Interviewer: The target is a phasin domain-containing protein from Chlorogloeopsis.

Target sequence: MHKISNQSIQQSIQHSLLAQKHGDLVFTCGKSLQKHENQTIQEYGSFIEEYSQIIQQYAQESLMYSQLLIYAQNSTMIYSKAVEAHAKAAKAYGMAMRMYKQVVEMIIKGV

Starting nanobody, numbered sequentially: QVQLVESGGGLVQPGRSLRLSCAASGYDLDFARPAWYRQAPGKQRELVASIGITGSTNYADSVKGRFTISRDNGKNTVYLQMNSLKPEDTAVYYCNVFPRDYWGQGTQVTVSS

A model of the two together, with the target as the first chain:
């Protein structure tokens, strides 16, 4: 039976908290674009804000499972769920930030 | 490669219902804002309904209360339930995901007595 180390549990909590900060950043990026006068750029901003909500949702899920693991250190299923939720948050963060950078480039070029 | 395949169109009498499906492949709808658009002959393509990644929905005024957009992320599919169909709903219906780079071929809906 595989036991999850205390170091792995703390790293999982740490990654979950970082994902929450990524959600906050993406939220700010989305809101900033929504202040732009161009309607297309506003639409990208709205979409990026939706990504922030998904990131925050997965980050909270990851944190919940990471904290639960404190009381269930031999549960590889709970650990796997924490990792999976974090991976979804990270994927959404990467997609949102790539889109944000593309939109900022559009603004700089005068599109 | 991203593909969107619409289905479920047809010829129906006024007052009847249809359910359109849009099956996506090569793209995860968990991270998309899918939408249904329609285009009637001689008219501009118009947004009918959209559903955000959080599940929030938006509808054109002309379809509110009659049409329902939904998604099944397990099947990577978006639906448009069209109730109480009227002749003015006659159009080609297109599935799209934001950003607007991908469109399906469309499915014809004809409402006629």
């Amino acid at each position: 039976m595989h036991k999850i180390s205390n170091q792995s549990i703390q790293q999982s909590i740490q990654h979950s908290l970082l994902a929450q900060k990524h959600g906050d950043l993406v939220f700010t990026c989305g809101k900033s674009l929504q202040k732009h006068e161009n309607q297309t750029i506003q639409e990208y901003g709205s979409f990026i804000e939706e990504y922030s909500q998904i990131i925050q949702q997965y980050a909270q899920e990851s944190l919940m499972y990471s904290q639960l693991l404190i009381y269930a250190q031999n549960s590889t299923m709970i650990y796997s769920k924490a990792v999976e939720a974090h991976a979804k948050a990270a994927k959404a963060y990467g997609m949102a930030m790539r889109m944000y950078k593309q939109v900022v480039e559009m603004i700089i070029k005068g599109v | 490669q991203v593909q969107l395949v619409e289905s479920g169109g047809g010829l129906v009498q006024p007052g009847r219902s249809l359910r359109l499906s849009c099956a996506a492949s090569g793209y995860d709808l968990d991270f998309a804002r899918p939408a249904w658009y329609r285009q009637a002959p001689g008219k501009q393509r118009e947004l009918v309904a959209s559903i955000g990644i959080t599940g929030s929905t938006n509808y054109a005024d002309s379809v509110k209360g009659r049409f329902t957009i939904s998604r099944d992320n397990g099947k990577n599919t978006v639906y448009l339930q069209m109730n109480s169909l009227k002749p003015e709903d006659t159009a080609v219906y297109y599935c799209n995901v934001f950003p607007r780079d991908y469109w399906g071929q469309g499915t014809q809906v004809t409402v006629s007595s």

Designer: All structures and binding effects discussed here are computed predictions, not measurements.

Interviewer: What do the binder replacements F31L and I53L do?

Designer: Predicted binding is about unchanged, so the starting design stays. In CDR1, L31 keeps the backbone hydrogen bond to target Y51, but of the ring's packing against Y51, K91, A92 and M95, only M95 remains. In CDR2, L53 adds contact with target F47 and a backbone hydrogen bond to E50. Loss and gain may cancel.

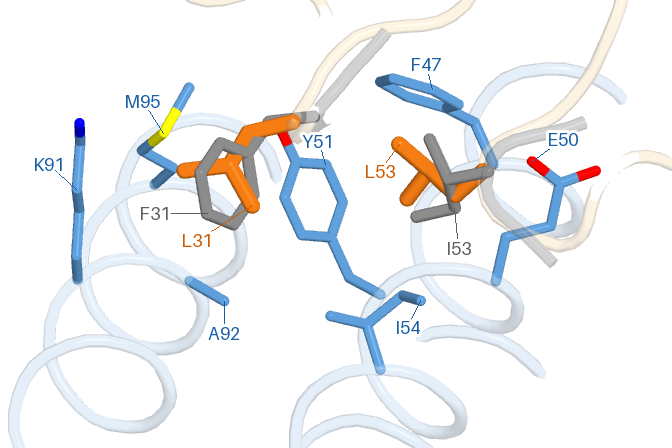
F31L and I53L near target F47, E50, Y51 and M95, with old side chains gray, new ones orange and target residues blue. The close-ups each come from a single predicted structure, whose polar contacts are dashed; only those that persist from model to model count as bonds in the text.

Interviewer: How about I53V with F98Y?

Designer: The pair scores below the start, and its placement is uncertain. Binder I53 normally rests against target E50, Y51 and I54, and F98 in CDR3 against E43, Y44 and F47. A shorter valine or an added hydroxyl could disturb that fit.

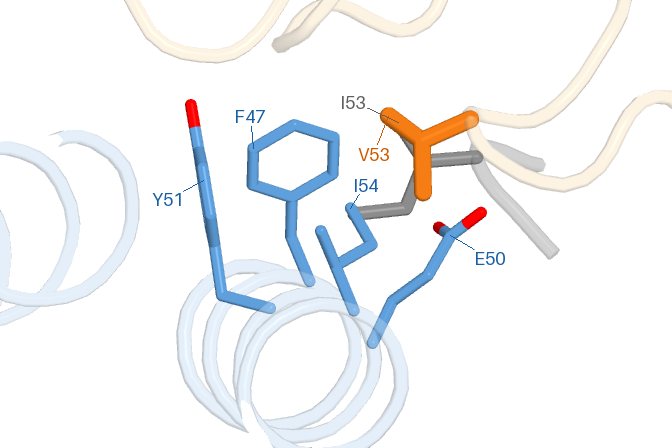
I53V beside target F47, E50, Y51 and I54.

Interviewer: And F31N with R33V?

Designer: Predicted affinity decreases sharply, and no reliable complex emerges. Binder R33, in CDR1, forms a salt bridge to target E50, hydrogen-bonds to S46 and leans on F47. Valine cannot make those polar bonds, and asparagine probably suits the largely nonpolar surroundings of F31 poorly.

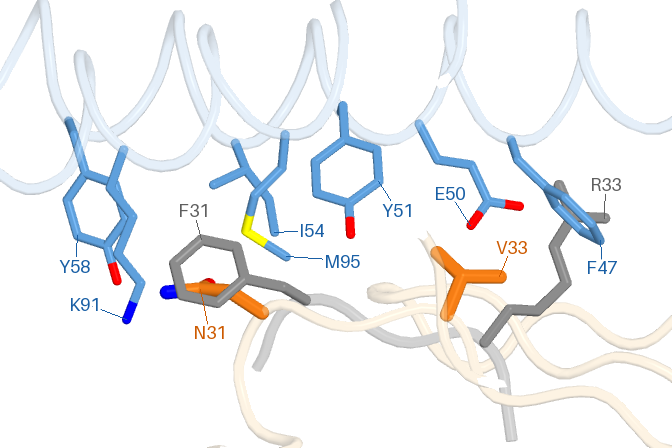
F31N and R33V with target F47, E50, Y51 and M95.

Interviewer: What if F31L comes with R100M?

Designer: Predicted binding holds about level. Leucine again keeps only the target Y51 backbone bond and the M95 contact. In CDR3, M100 gives up arginine's salt bridge to target E43, so that bridge appears dispensable.

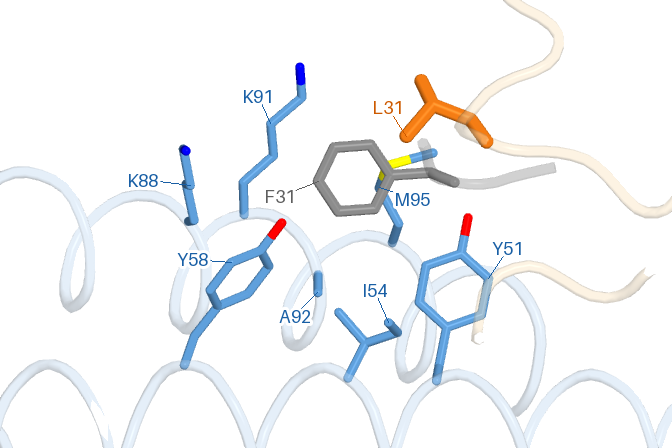
F31L near target Y51, K91, A92 and M95.

Interviewer: What happens with R33A and I53Y?

Designer: The calculation strongly disfavors them and cannot place the binder with confidence. Alanine removes the charge that pairs with target E50, while tyrosine may crowd E50, Y51 and I54. Either could be responsible.

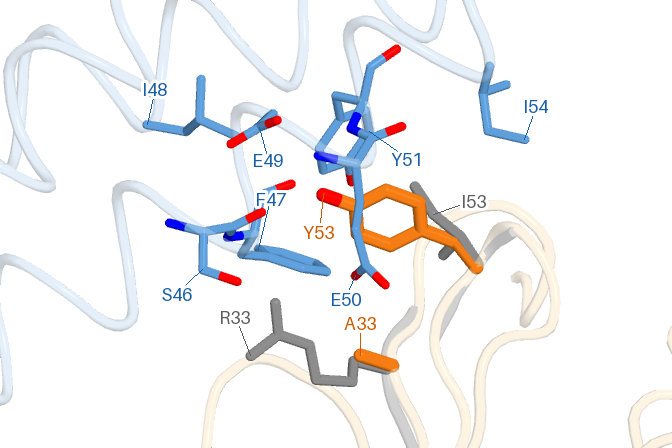
I53Y and R33A laid onto the earlier design's pose, near target S46, F47, E50 and I54.

Interviewer: The next step pairs D30E with F98M. How does it fare?

Designer: Predicted affinity increases greatly, making this the best design so far. D30 in CDR1 has no lasting partner, whereas E30 hydrogen-bonds to target Y58 and forms a salt bridge with K88. Glutamate's extra carbon plausibly supplies the reach. M98 retains only F47 among the old ring's partners, and binder F31 trades packing against target Y51 for K88. The new polar bonds are a tempting explanation, but neither replacement is tested alone.

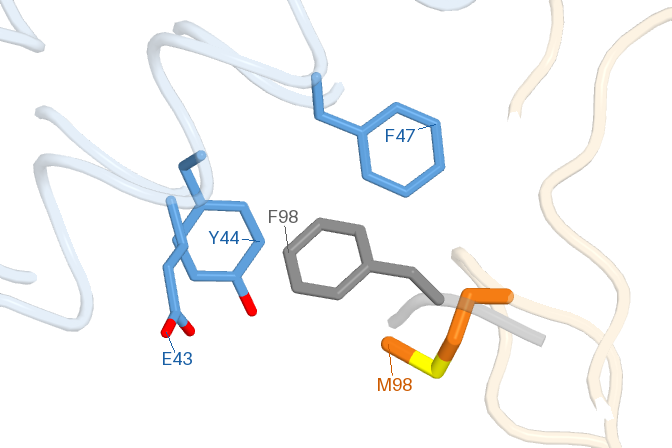
F98M beside target E43, Y44 and F47.

Interviewer: On that design, what about R33K, T54I and R100G?

Designer: They score about the same and are not kept. The binder settles differently, with K33 still against target F47 but no longer bridging to E50. Isoleucine at CDR2 position 54 loses threonine's hydrogen bond to E50 and touches target I54. G100 removes a positive charge near target R98 and makes a backbone hydrogen bond to Q102, which may offset the losses.

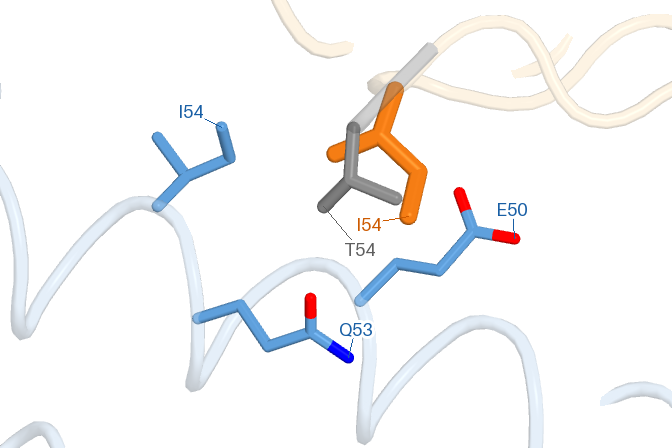
T54I near target E50, Q53 and I54.

Interviewer: Suppose we take R33F and I53F.

Designer: Predicted binding is greatly reduced. F33 lies against target F47, E50, Y51 and M99 but cannot form the salt bridge, while F53 loses F47. The binder moves, breaking the bonds from its D28 to target K91 and from its E30 to Y58 and K88. Fitting both rings seems to cost those polar anchors.

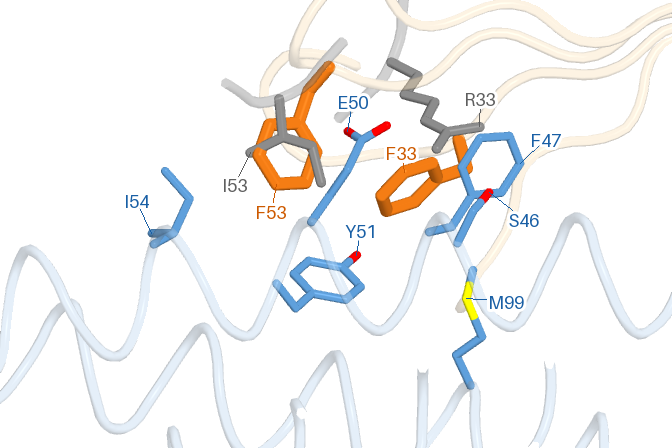
I53F and R33F among target F47, E50, Y51 and M99.

Interviewer: What of E30I, R33Q and R100K?

Designer: These score far below the best design so far, with no dependable arrangement predicted. Isoleucine and glutamine remove the charges that pair with target K88 and E50, a likely cost. Lysine keeps the positive charge at position 100, previously close to target R98.

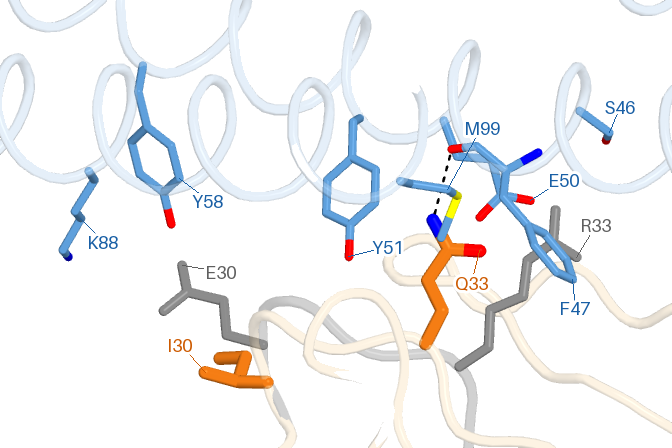
R33Q and E30I near target F47, E50, Y58 and K88.

Interviewer: And D28Y, E30D and R33M?

Designer: Predicted affinity decreases steeply, and the binding geometry is unresolved. All three alter CDR1 residues in salt bridges. Y28 has no charge for target K91, M33 has none for E50, and D30 restores the shorter acid that falls short of K88 in the starting design.

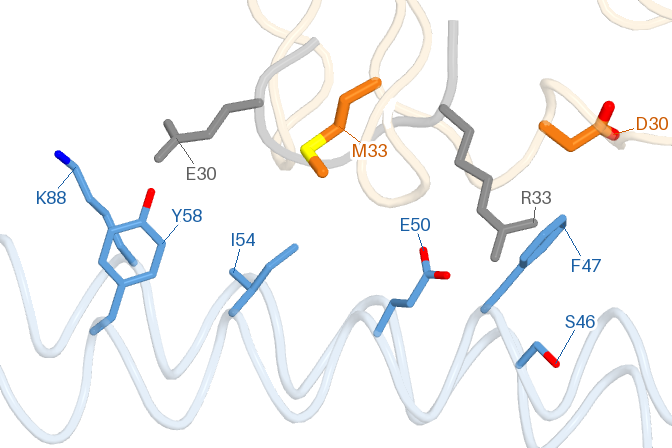
R33M and E30D near target F47, E50, Y58 and K88.

Interviewer: How do R33L, P99V and R100Q compare?

Designer: They are heavily disfavored by the calculation. L33 contacts target F47, Y51 and M99, but the E50 salt bridge disappears. In CDR3, V99 keeps proline's contact with target M99 and loses F47. Q100 only grazes target R98, and any relief from charge repulsion seems too small to compensate.

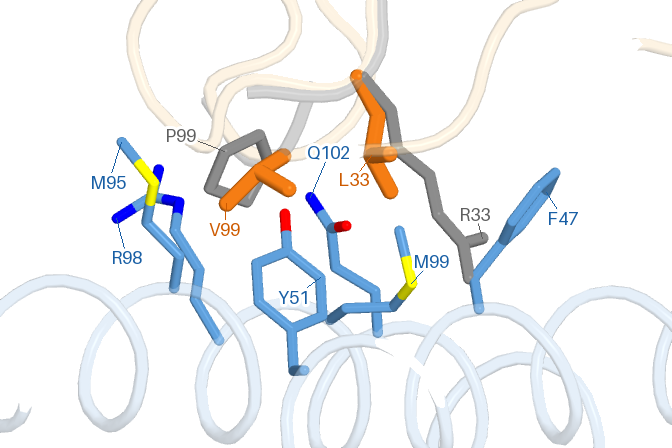
R33L and P99V near target F47, Y51 and M99, with the old binder laid onto the new pose.

Interviewer: What comes of T54P, S56R and T57L, all in CDR2?

Designer: Predicted binding is improved, and this becomes the best design so far. P54 stays against target E50 and Q53 without threonine's hydrogen bond, while R56 and L57 find no lasting partners. Binder E30 sits closer against target K88. The contacts do not clearly explain the gain, though proline might steady the loop.

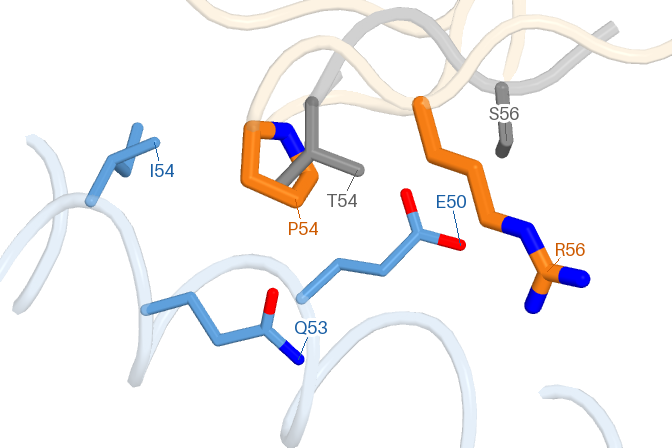
T54P and S56R near target E50, Q53 and I54.

Interviewer: From there, what do R33Y and P99A do?

Designer: The variant scores far lower, and its position on the target is doubtful. Both original residues touch target F47. Tyrosine also removes the charge facing E50, and alanine lacks the proline ring that meets target M99, so both are plausible liabilities.

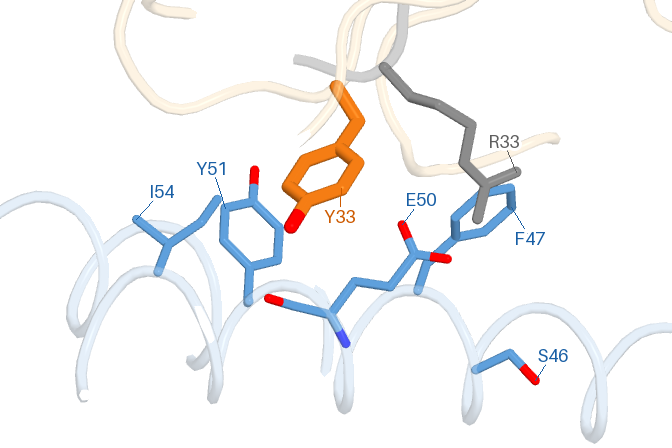
R33Y beside target S46, F47, E50 and Y51.

Interviewer: What about P34V with G52S?

Designer: The calculation favors the pair, so both are carried forward. Position 34 in CDR1 makes no sustained target contact either way, and S52 in CDR2 only brushes target E50, as glycine does. However, binder R56 now hydrogen-bonds to target Q53, suggesting an indirect effect on loop shape.

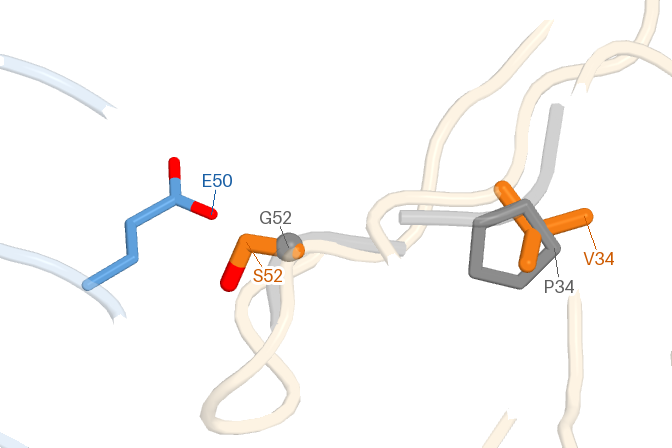
G52S and P34V, with target E50.

Interviewer: How does that design take F31W and P99T?

Designer: Predicted affinity decreases by a wide margin. W31 keeps phenylalanine's contacts with target Y51, I54, K88, K91, A92 and M95, but neighboring binder E30 loses both Y58 and K88. The larger ring may displace it. T99 also loses target M99, so tryptophan need not be the sole cause.

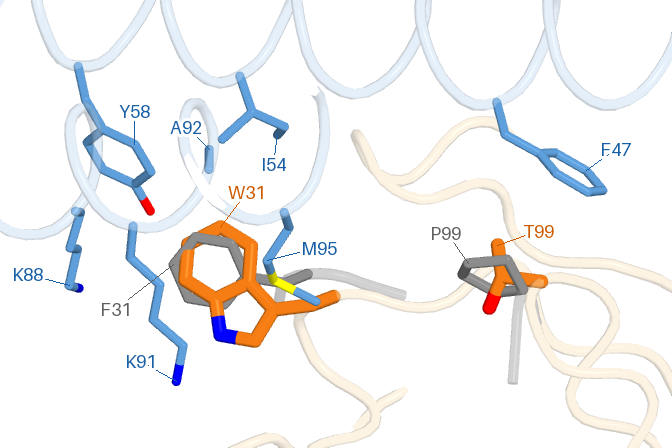
F31W and P99T near target F47, Y58, K88 and M95.

Interviewer: And E30G with P99I?

Designer: Predicted binding is much reduced. Glycine has no side chain to hold target Y58 and K88. I99 keeps F47 and trades target M99 for E43 and Y44, while binder M98 loses F47. Binder R33 gains a salt bridge to target E43, apparently too little to make up the difference.

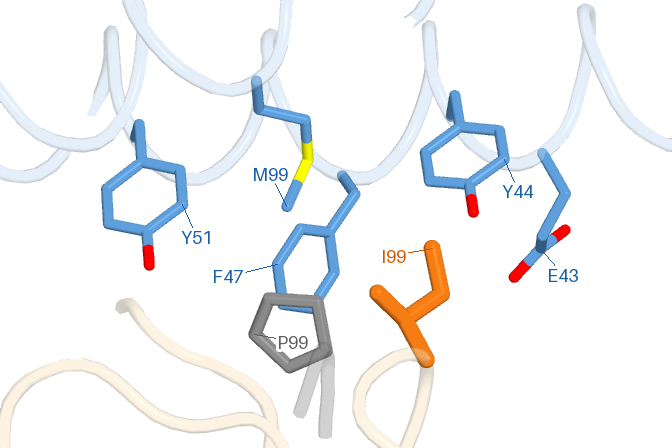
P99I among target E43, Y44, F47 and M99.

Interviewer: What is predicted for Y27S, F31L and R56K?

Designer: They score below the best design so far. S27 in CDR1 loses a marginal contact with target Y51, and K56 loses the Q53 hydrogen bond. L31 still meets target K91 and A92 but not I54, K88 or M95. Leucine is tolerated in earlier steps, so the cost may lie in its companions or the changed surroundings.

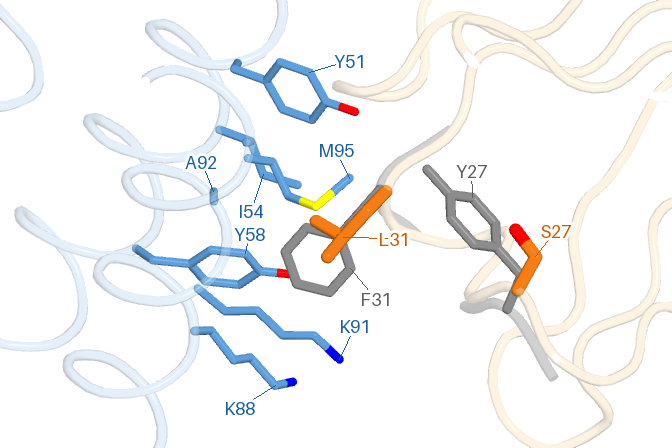
F31L and Y27S near target Y51, K88, K91 and M95.

Interviewer: What about S52A and I53V?

Designer: The calculation strongly disfavors them. A52 still skims target E50, and V53 keeps isoleucine's contacts with E50, Y51 and I54. Binder F31 loses target K88, while R33 gains a bridge to E43. These small differences do not account for so large a drop.

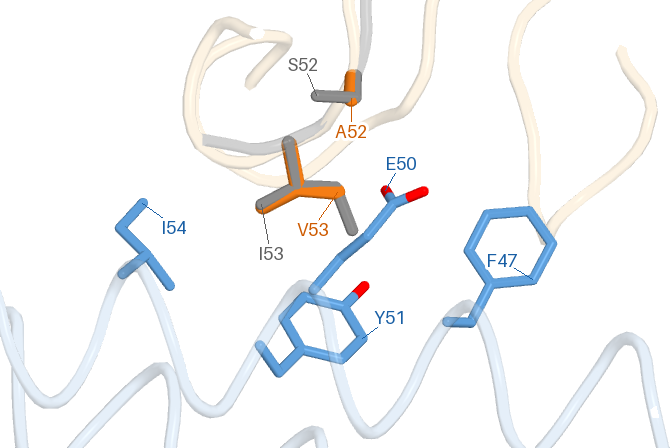
I53V and S52A beside target F47, E50, Y51 and I54.

Interviewer: Which design is best overall?

Designer: The one carrying D30E, P34V, G52S, T54P, S56R, T57L and F98M. It scores far above the start, with a confidently predicted interface.

Its sequence: QVQLVESGGGLVQPGRSLRLSCAASGYDLEFARVAWYRQAPGKQRELVASISIPGRLNYADSVKGRFTISRDNGKNTVYLQMNSLKPEDTAVYYCNVMPRDYWGQGTQVTVSS

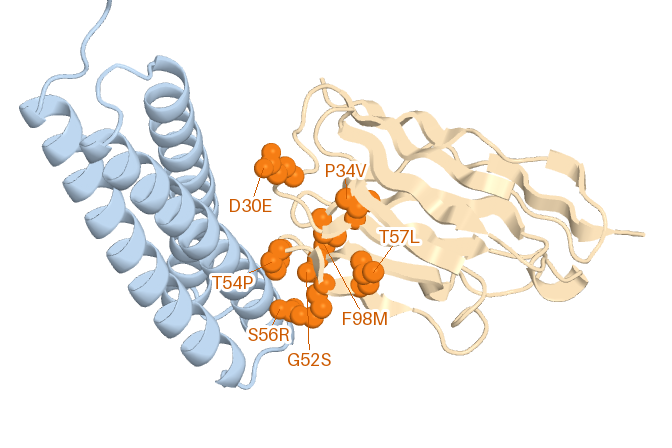
The whole final complex, with the target pale blue, the binder pale orange and side chains that differ from the start as orange spheres.

Interviewer: What does this target want from a binder?

Designer: The predictions favor nonpolar packing on its helices, flanked by matched charges. In CDR1, that means an acid at 28 for target K91 and glutamate at 30 to reach K88 and Y58. Phenylalanine at 31 covers target I54, K88, K91, A92 and M95, with leucine sometimes tolerated. Position 33 appears to want a long, positive side chain near target F47 and E50, since only lysine stands in for arginine without a large drop.

In CDR2, the calculation favors isoleucine at 53, or perhaps leucine, against target E50, Y51 and I54, with P54 and R56 meeting target Q53. In CDR3, M98 and P99 cover target F47, and the proline also meets target M99. Position 100 looks permissive.

The predictions disfavor variants with an uncharged residue at 30 or 33, tryptophan or asparagine at 31, valine or an aromatic ring at 53, or a replacement for P99. Because replacements always come in groups, each single-position preference remains an inference.